# A minibinder against a Streptomyces acyl carrier protein

The starting design was a 66-residue minibinder that laid its third helix across the acyl carrier protein of Streptomyces varsoviensis. Every structure and binding effect described here was computed, and none was measured.

Target sequence: MPDQGTGRDVRKAVKEFLGRFVDDPDIFEERPIITAGLLDSLVATQMIDFIEQHCGAPVLDEDLELENFDTLDAIEEFVRRKRATA

Starting binder sequence: SSELEIAERALLKRPADVTRAALEFLEENGEEFESSPDPEIVRRYRRARRTAKFLLKILLFFEAAQ

A model of the two together, with the target as the first chain:
Amino acid sequence: MPDQGTGRDVRKAVKEFLGRFVDDPDIFEERPIITAGLLDSLVATQMIDFIEQHCGAPVLDEDLELENFDTLDAIEEFVRRKRATA
Amino acid sequence: SSELEIAERALLKRPADVTRAALEFLEENGEEFESSPDPEIVRRYRRARRTAKFLLKILLFFEAAQ
């Protein structure tokens, strides 16, 4: 069942984005995206720009914490939160 | 400006010291970039500053993990 407004659309989109840079982005269902050392750090900053396109509001300085973006679950929650306050 | 372009290119090099220097430059000159009448300059500045801030957090995390 699709979860409108829960960030499921961004989860799929982020996995597709990551698939441009890694062979199997499904590894990130179980591994950290940033802190496991599996992804180029500049690509991780590009991922922030990509996620912002889904938020309806800017990513702010106070949002720039690794825990907001280090897992697909965290990204879903982050986008849901930003959309709710947009 | 050519100064903004230099800071953007430094971020592509990505060692923590270079990233910190680029961030410091961007923040020290932020009022000038934010006041630019060219909206593209403002947009590039804001993106470069955010990139520098988040990249530095990542690089420092890995340095601390050694």

Midway along helix 3, binder F54 sat among target I34, T45, I48, L64, L66 and F69, with binder T51, L55 and I58 packed alongside. Binder R47, R49, R50, K53 and K57 formed salt bridges with an acidic rim made of target D49, E52, D61 and E65. Near the helix's end, binder F61 and F62 lay against the target loop around T35. From a separate loop, binder R14 paired with target D40.

Each variant was made from the best design so far, called the working design, and compared with it.

## The end of helix 3 and the target surface around S41

The first variant combined S2K, P15D and F62P, and was predicted to boost binding. Binder position 2, in helix 1, and position 15, in a loop, had no stable contact with the target before or after. Proline at 62 gave up the phenylalanine's packing on target T35 and G37, while binder A64 settled against target I34 and T35. These contacts did not explain the gain or single out one mutation. All three were carried into the working design.

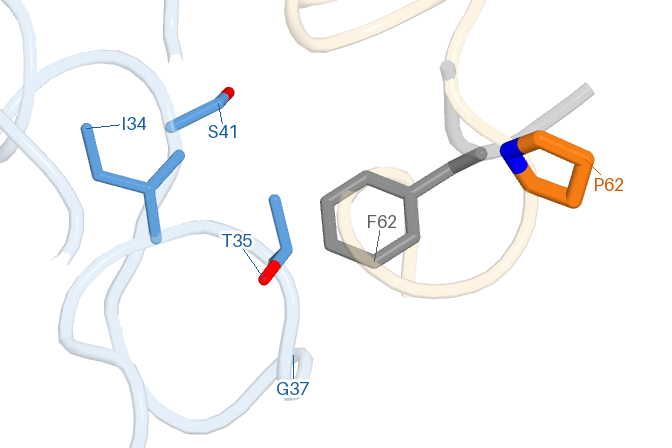
F62P near target I34, T35, G37 and S41, with the old side chain in gray, the new one in orange and target residues in blue. Dashes in these pictures mark polar contacts in a single prediction; a bond that most other predictions lack is treated as absent in the text.

L59V, in helix 3, was predicted to diminish binding sharply. The binder's leucine had only grazed target S41, whereas valine packed against it. Elsewhere some contacts formed, but binder K53 and F54 both lost their packing on target L64. Valine branches close to the backbone and suits helices less well than leucine, so it may have disturbed how helix 3 sat.

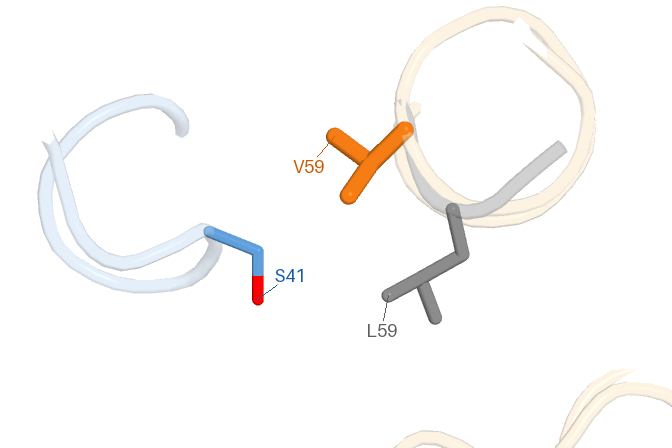
L59V beside target S41.

Together, R14L, L55S and A64Y were also predicted to diminish binding greatly. Leucine at binder position 14 still touched target D40 and L42 but could not form the salt bridge. In helix 3, serine at 55 replaced packing on target S41 and L42 with a hydrogen bond to S41. Tyrosine at 64 packed on target I34 and G37 and hydrogen-bonded to the backbone of I34 and L39. The new bonds apparently did not make up for the losses, though no one mutation could be blamed.

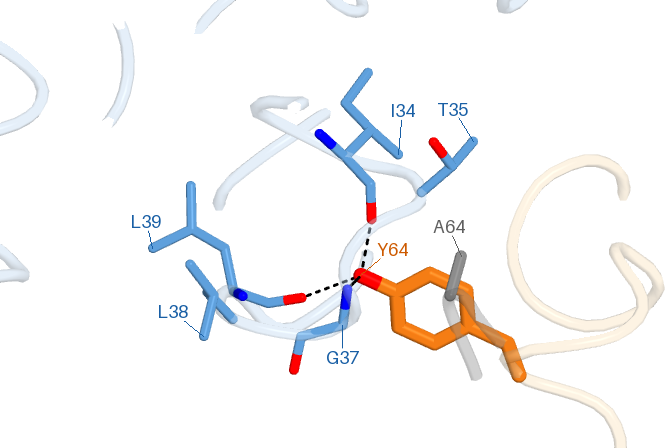
A64Y with target I34, T35, G37, L38 and L39.

With R14Q alone, predicted binding was essentially unchanged. Glutamine in the binder's loop kept the packing on target L42 and replaced the salt bridge to D40 with a hydrogen bond. This suggested that a neutral polar partner could satisfy the aspartate. The working design kept its arginine.

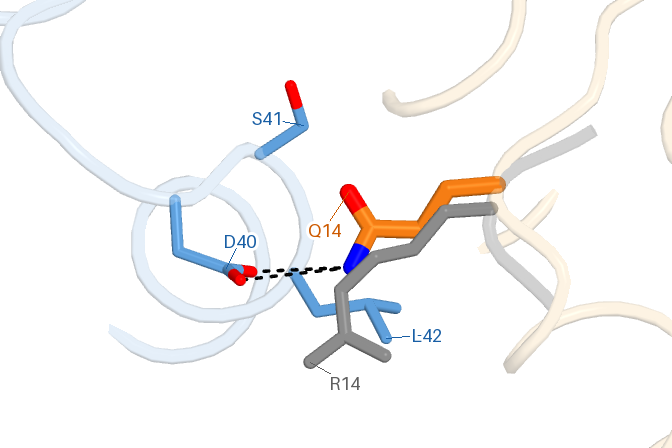
R14Q with target D40, S41 and L42.

E63Q likewise made little difference to predicted binding. Near the end of helix 3, the binder's glutamate had skimmed target T35, A36 and G37. Glutamine, whose amide can donate a hydrogen bond, made one to the backbone of G37. A bond at such an edge probably competes with water and gains little, and the mutation was not kept.

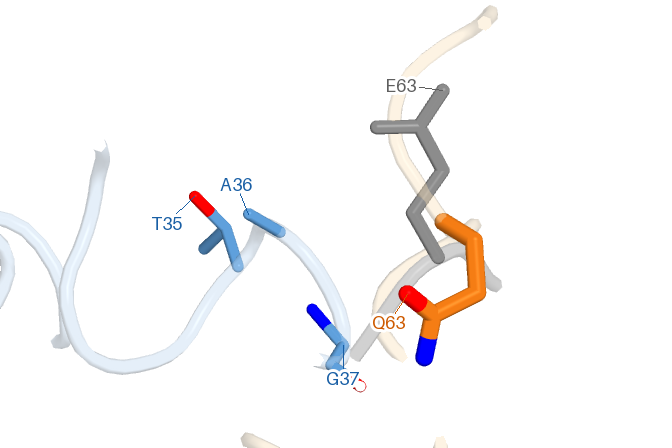
E63Q beside target T35, A36 and G37.

A steep fall in predicted binding followed R14F. The binder's arginine had paired with target D40 and packed on L42, but the variant could not be placed reliably on the target, so its contacts were unknown. Like the earlier leucine and unlike glutamine, phenylalanine offers no hydrogen-bond donor in its side chain, a plausible drawback beside an aspartate.

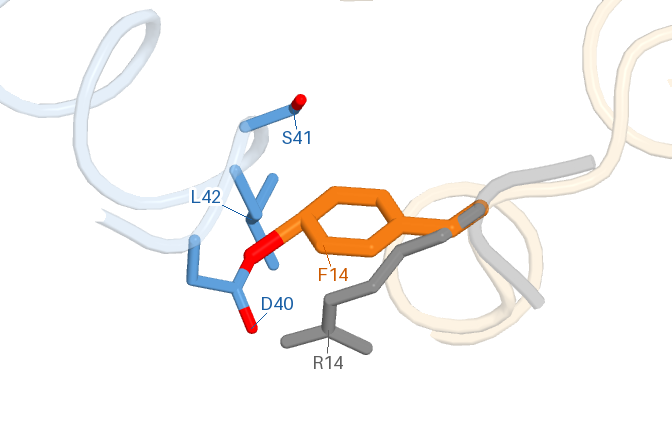
R14F shown with target D40, S41 and L42.

L55I was predicted to diminish binding severely. Leucine in the binder's helix 3 had packed on target S41 and L42, while isoleucine only brushed S41. The binder shifted, its R14 losing target D40 and L42 and its F54 losing target T45. Because the two side chains are isomers, the result pointed to shape rather than hydrophobicity.

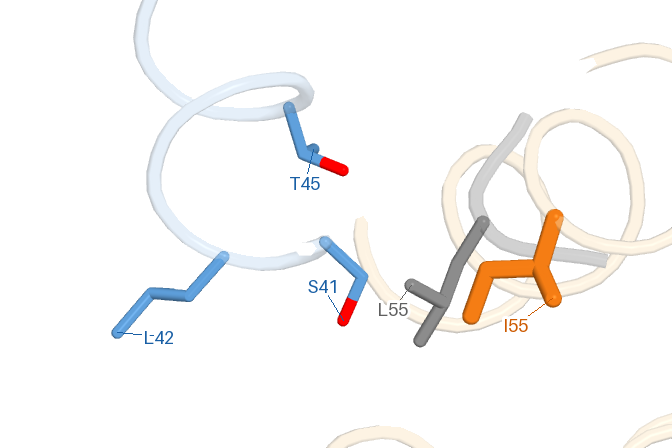
L55I with target S41, L42 and T45.

## The acidic rim and the hydrophobic patch

For R47F, in helix 3, the prediction was much diminished binding. Phenylalanine still lay against target D49 but lost the arginine's salt bridge, and binder A64 came away from target I34 and T35. The ring probably covered the carboxylate without offering a charge in return.

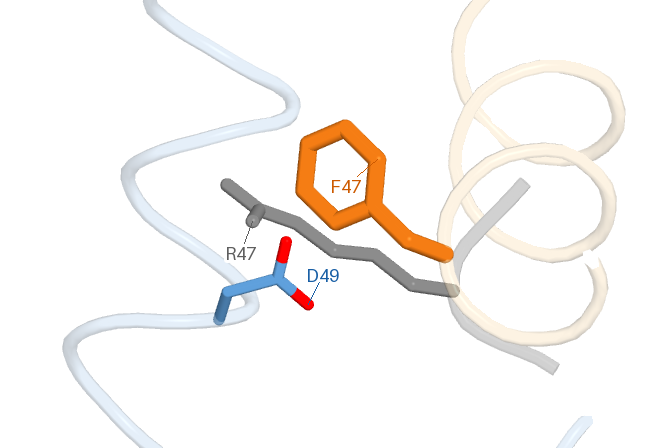
R47F beside target D49.

F54V was predicted to diminish binding heavily. The binder's phenylalanine had reached across the target's hydrophobic patch, from I34 and T45 to L66 and F69, whereas valine reached only I48. The binder moved, and its K57 and I58 found new contacts while R14, R50 and K53 lost packing. Valine seemed too small to fill the space and hold the helix in place.

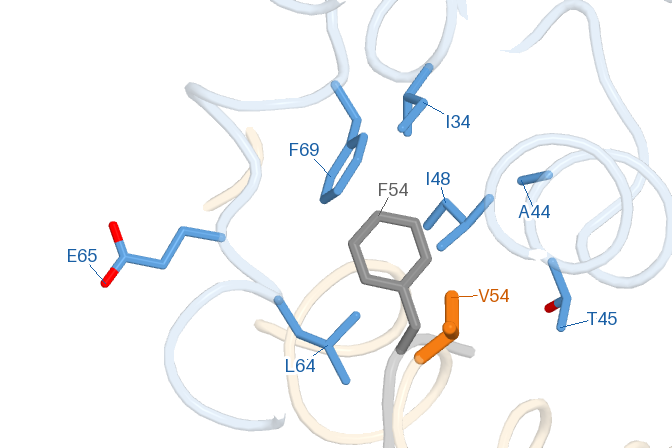
F54V among target I34, A44, T45, I48, L64, E65 and F69.

The helix 3 combination K53H, K57L and E63L was predicted to diminish binding. Binder H53 and L57 both retained packing on target L64, but the lysines' salt bridges to target D61 and E65 were gone. Leucine at 63 made no lasting contact, and binder A64 left target I34 and T35. Removing two positive charges opposite an acidic surface was a likely cause, although the individual effects could not be separated.

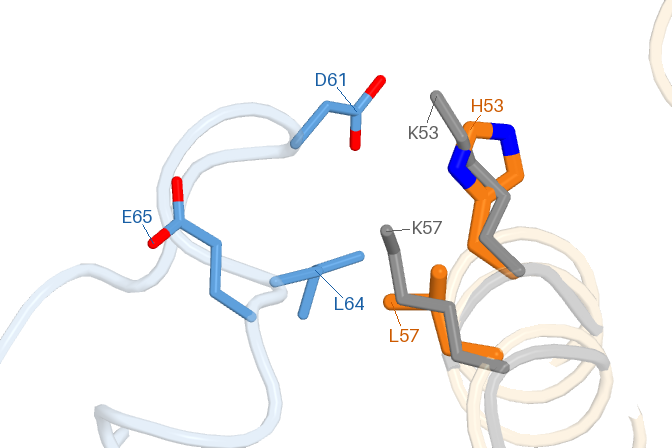
K57L and K53H with target D61, L64 and E65.

## Helix 1 and the contacts along helix 3

L12M, in the binder's helix 1, left predicted binding about where it had been. Leucine had made only glancing contact with target L42, and the longer, more flexible methionine packed against it. This extra contact at the margin seemed to add little, so the working design stayed as it was.

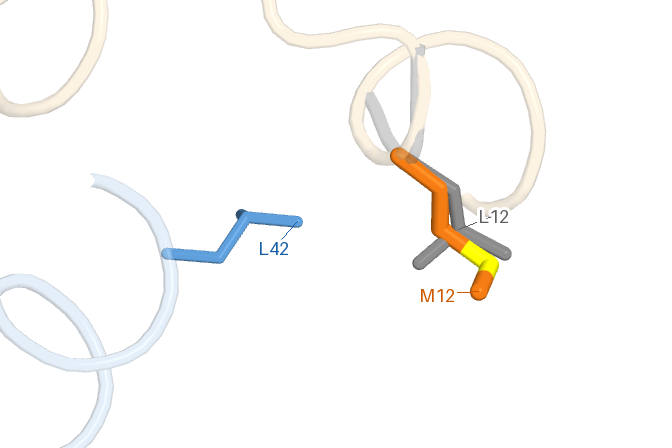
L12M beside target L42.

On its own, K57H was predicted to diminish binding drastically. The lysine in the binder's helix 3 had laid its carbon chain on target L64 and paired its charged tip with E65. No dependable bound arrangement emerged for the variant. Histidine is shorter and mostly neutral, but the earlier variant containing L57 had also lacked the salt bridge and suffered less, so the ring's shape may have mattered too.

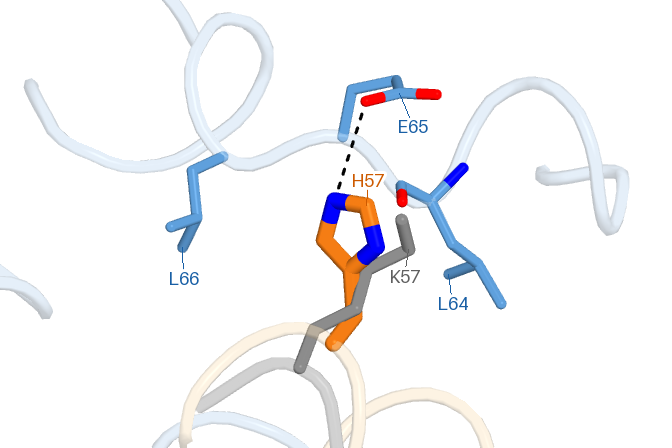
K57H shown with target L64, E65 and L66.

Combining F54Y, I58L and A64E in helix 3 produced a large drop in predicted binding. Binder F54 had filled the hydrophobic patch, I58 had packed on target I34 and S41, and A64 on target I34 and T35. The variant's position on the target was too uncertain to read new contacts. A buried hydroxyl, a reshaped side chain or another negative charge near an acidic target could each have contributed.

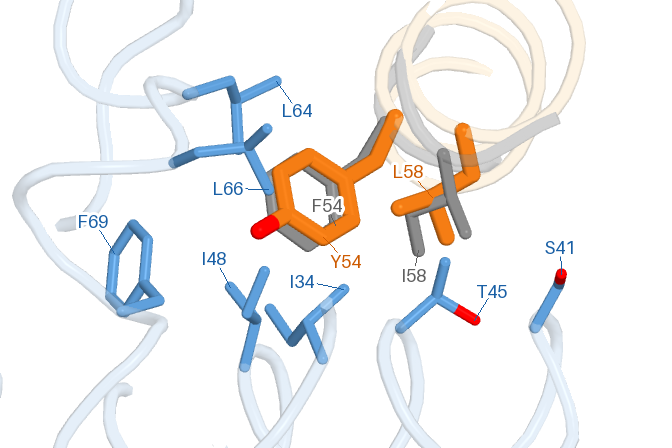
F54Y and I58L shown with target I34, S41, T45, I48, L64, L66 and F69.

P62F was predicted to boost binding. Where the binder's proline had made no stable contact, the restored phenylalanine packed on target T35 and G37, although binder A64 lost target I34 and T35. A flat ring can lie close against a glycine-containing loop, and removing proline probably steadied the end of helix 3. This variant became the working design. It also implied that the first variant's gain had come from S2K, P15D or both.

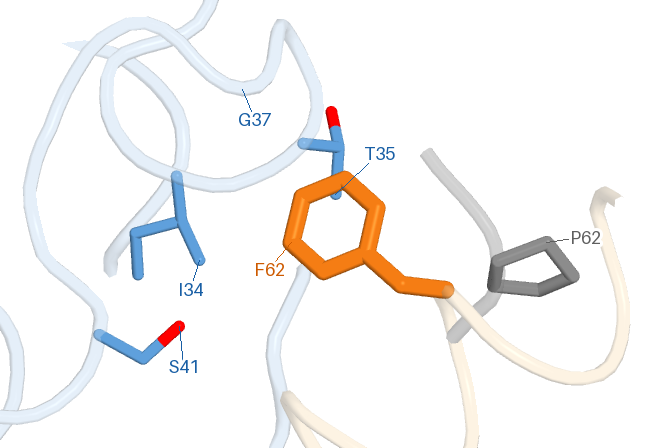
P62F with target I34, T35, G37 and S41.

L55I, made again in this new background, was once more predicted to diminish binding strongly. The binder's leucine had packed on target S41, while isoleucine packed on L42 and T45 instead. The details differed from the earlier attempt, but both times the contact with S41 weakened or vanished. Leucine's branching, farther from the backbone, appeared to fit this part of helix 3 better.

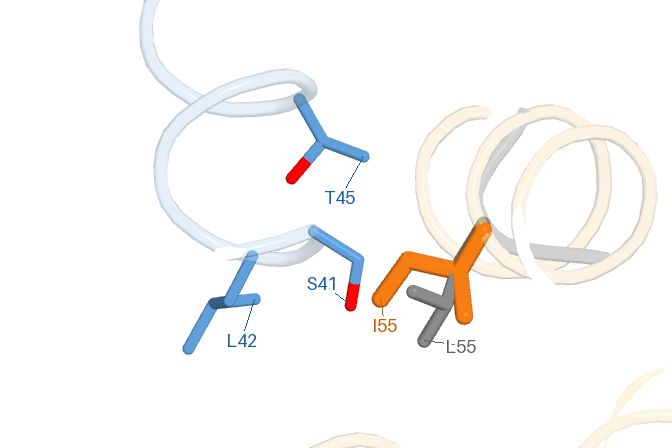
L55I in the updated working design, with target S41, L42 and T45.

Predicted binding was diminished by L11K, in helix 1. The binder's leucine had just reached target L42, and lysine made no persistent contact. Binder R47 and L55 gained some packing, but binder R14 lost both target D40 and L42. The effect may therefore have been indirect, with L11 helping to position the neighbouring loop.

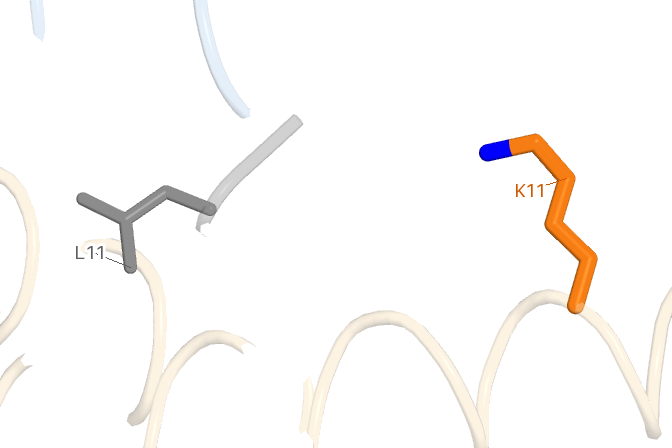
L11K, with the old binder laid onto the new pose and no target residue close enough to draw.

The variant carrying K53L, F54A and L55Q, all in helix 3, was predicted to diminish binding substantially. Binder L53 still packed on target D61 and L64 but lacked the salt bridge. Alanine at 54 touched only target T45 and L64. Glutamine at 55 exchanged packing on target S41 for hydrogen bonds to S41 and the backbone of L42. The result agreed with the earlier cost of shrinking F54, though all three mutations could have played a part.

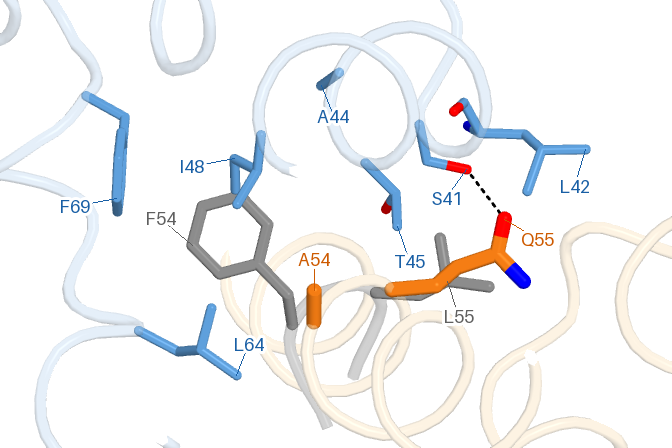
F54A and L55Q among target S41, L42, A44, T45, I48, L64 and F69.

L12I, K53E and F61M together were predicted to diminish binding by a wide margin. Binder L12 in helix 1 had grazed target L42, while in helix 3 K53 had paired with target D61 and F61 had packed on target T35 and L66. The variant yielded no trustworthy complex. Repulsion between the new glutamate and target D61 was a reasonable suspect, but the other mutations were not tested separately.

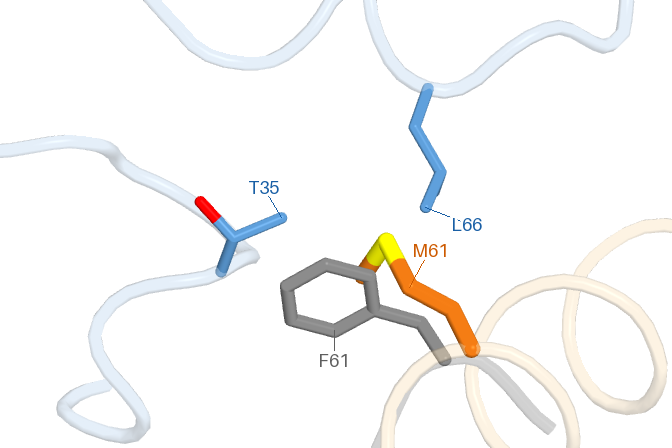
F61M with target T35 and L66, the variant laid onto the earlier design's pose.

## The whole interface

The best design overall was the one produced by P62F, and it differed from the start only by S2K and P15D.

Final binder sequence: SKELEIAERALLKRDADVTRAALEFLEENGEEFESSPDPEIVRRYRRARRTAKFLLKILLFFEAAQ

It was predicted to bind far better than the starting design, with a confidently modelled interface. Its contacts were nearly the original ones, so they did not explain the improvement. The two mutations may have acted through the binder's own conformation or charge distribution.

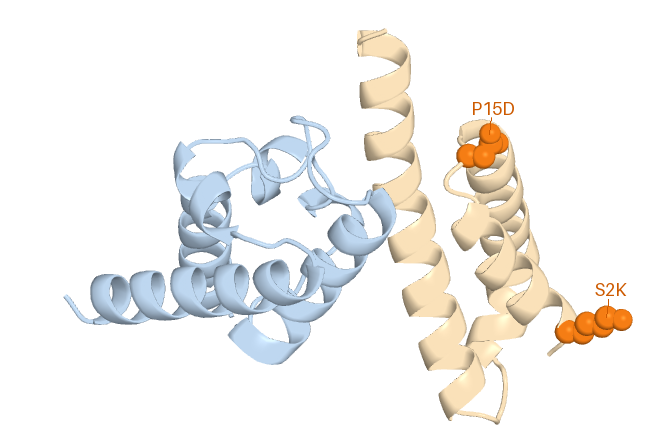
The final complex, with the target in pale blue, the binder in pale orange and the side chains that differ from the start as orange spheres.

The predictions favored a helix with phenylalanine at binder position 54, filling the patch formed by target I34, T45, I48, L64, L66 and F69. They favored leucine at binder 55 and 59, near target S41, and phenylalanine over proline at 62, against target T35 and G37. Binder I58 and F61 added hydrophobic packing, though neither was changed alone.

Around that core, the predictions favored long, positively charged side chains, with binder R47 facing target D49, K57 facing E65 and, on less direct evidence, K53 facing D61. Binder R49 and R50 also paired with the rim but were never varied. Binder position 14 did best with arginine or glutamine to meet target D40, and leucine was preferred to lysine at nearby position 11.

The changes to avoid, by these predictions, were shrinking binder F54, placing beta-branched residues at 55 or 59, putting phenylalanine opposite target D40 or D49, and removing positive charge along the acidic rim.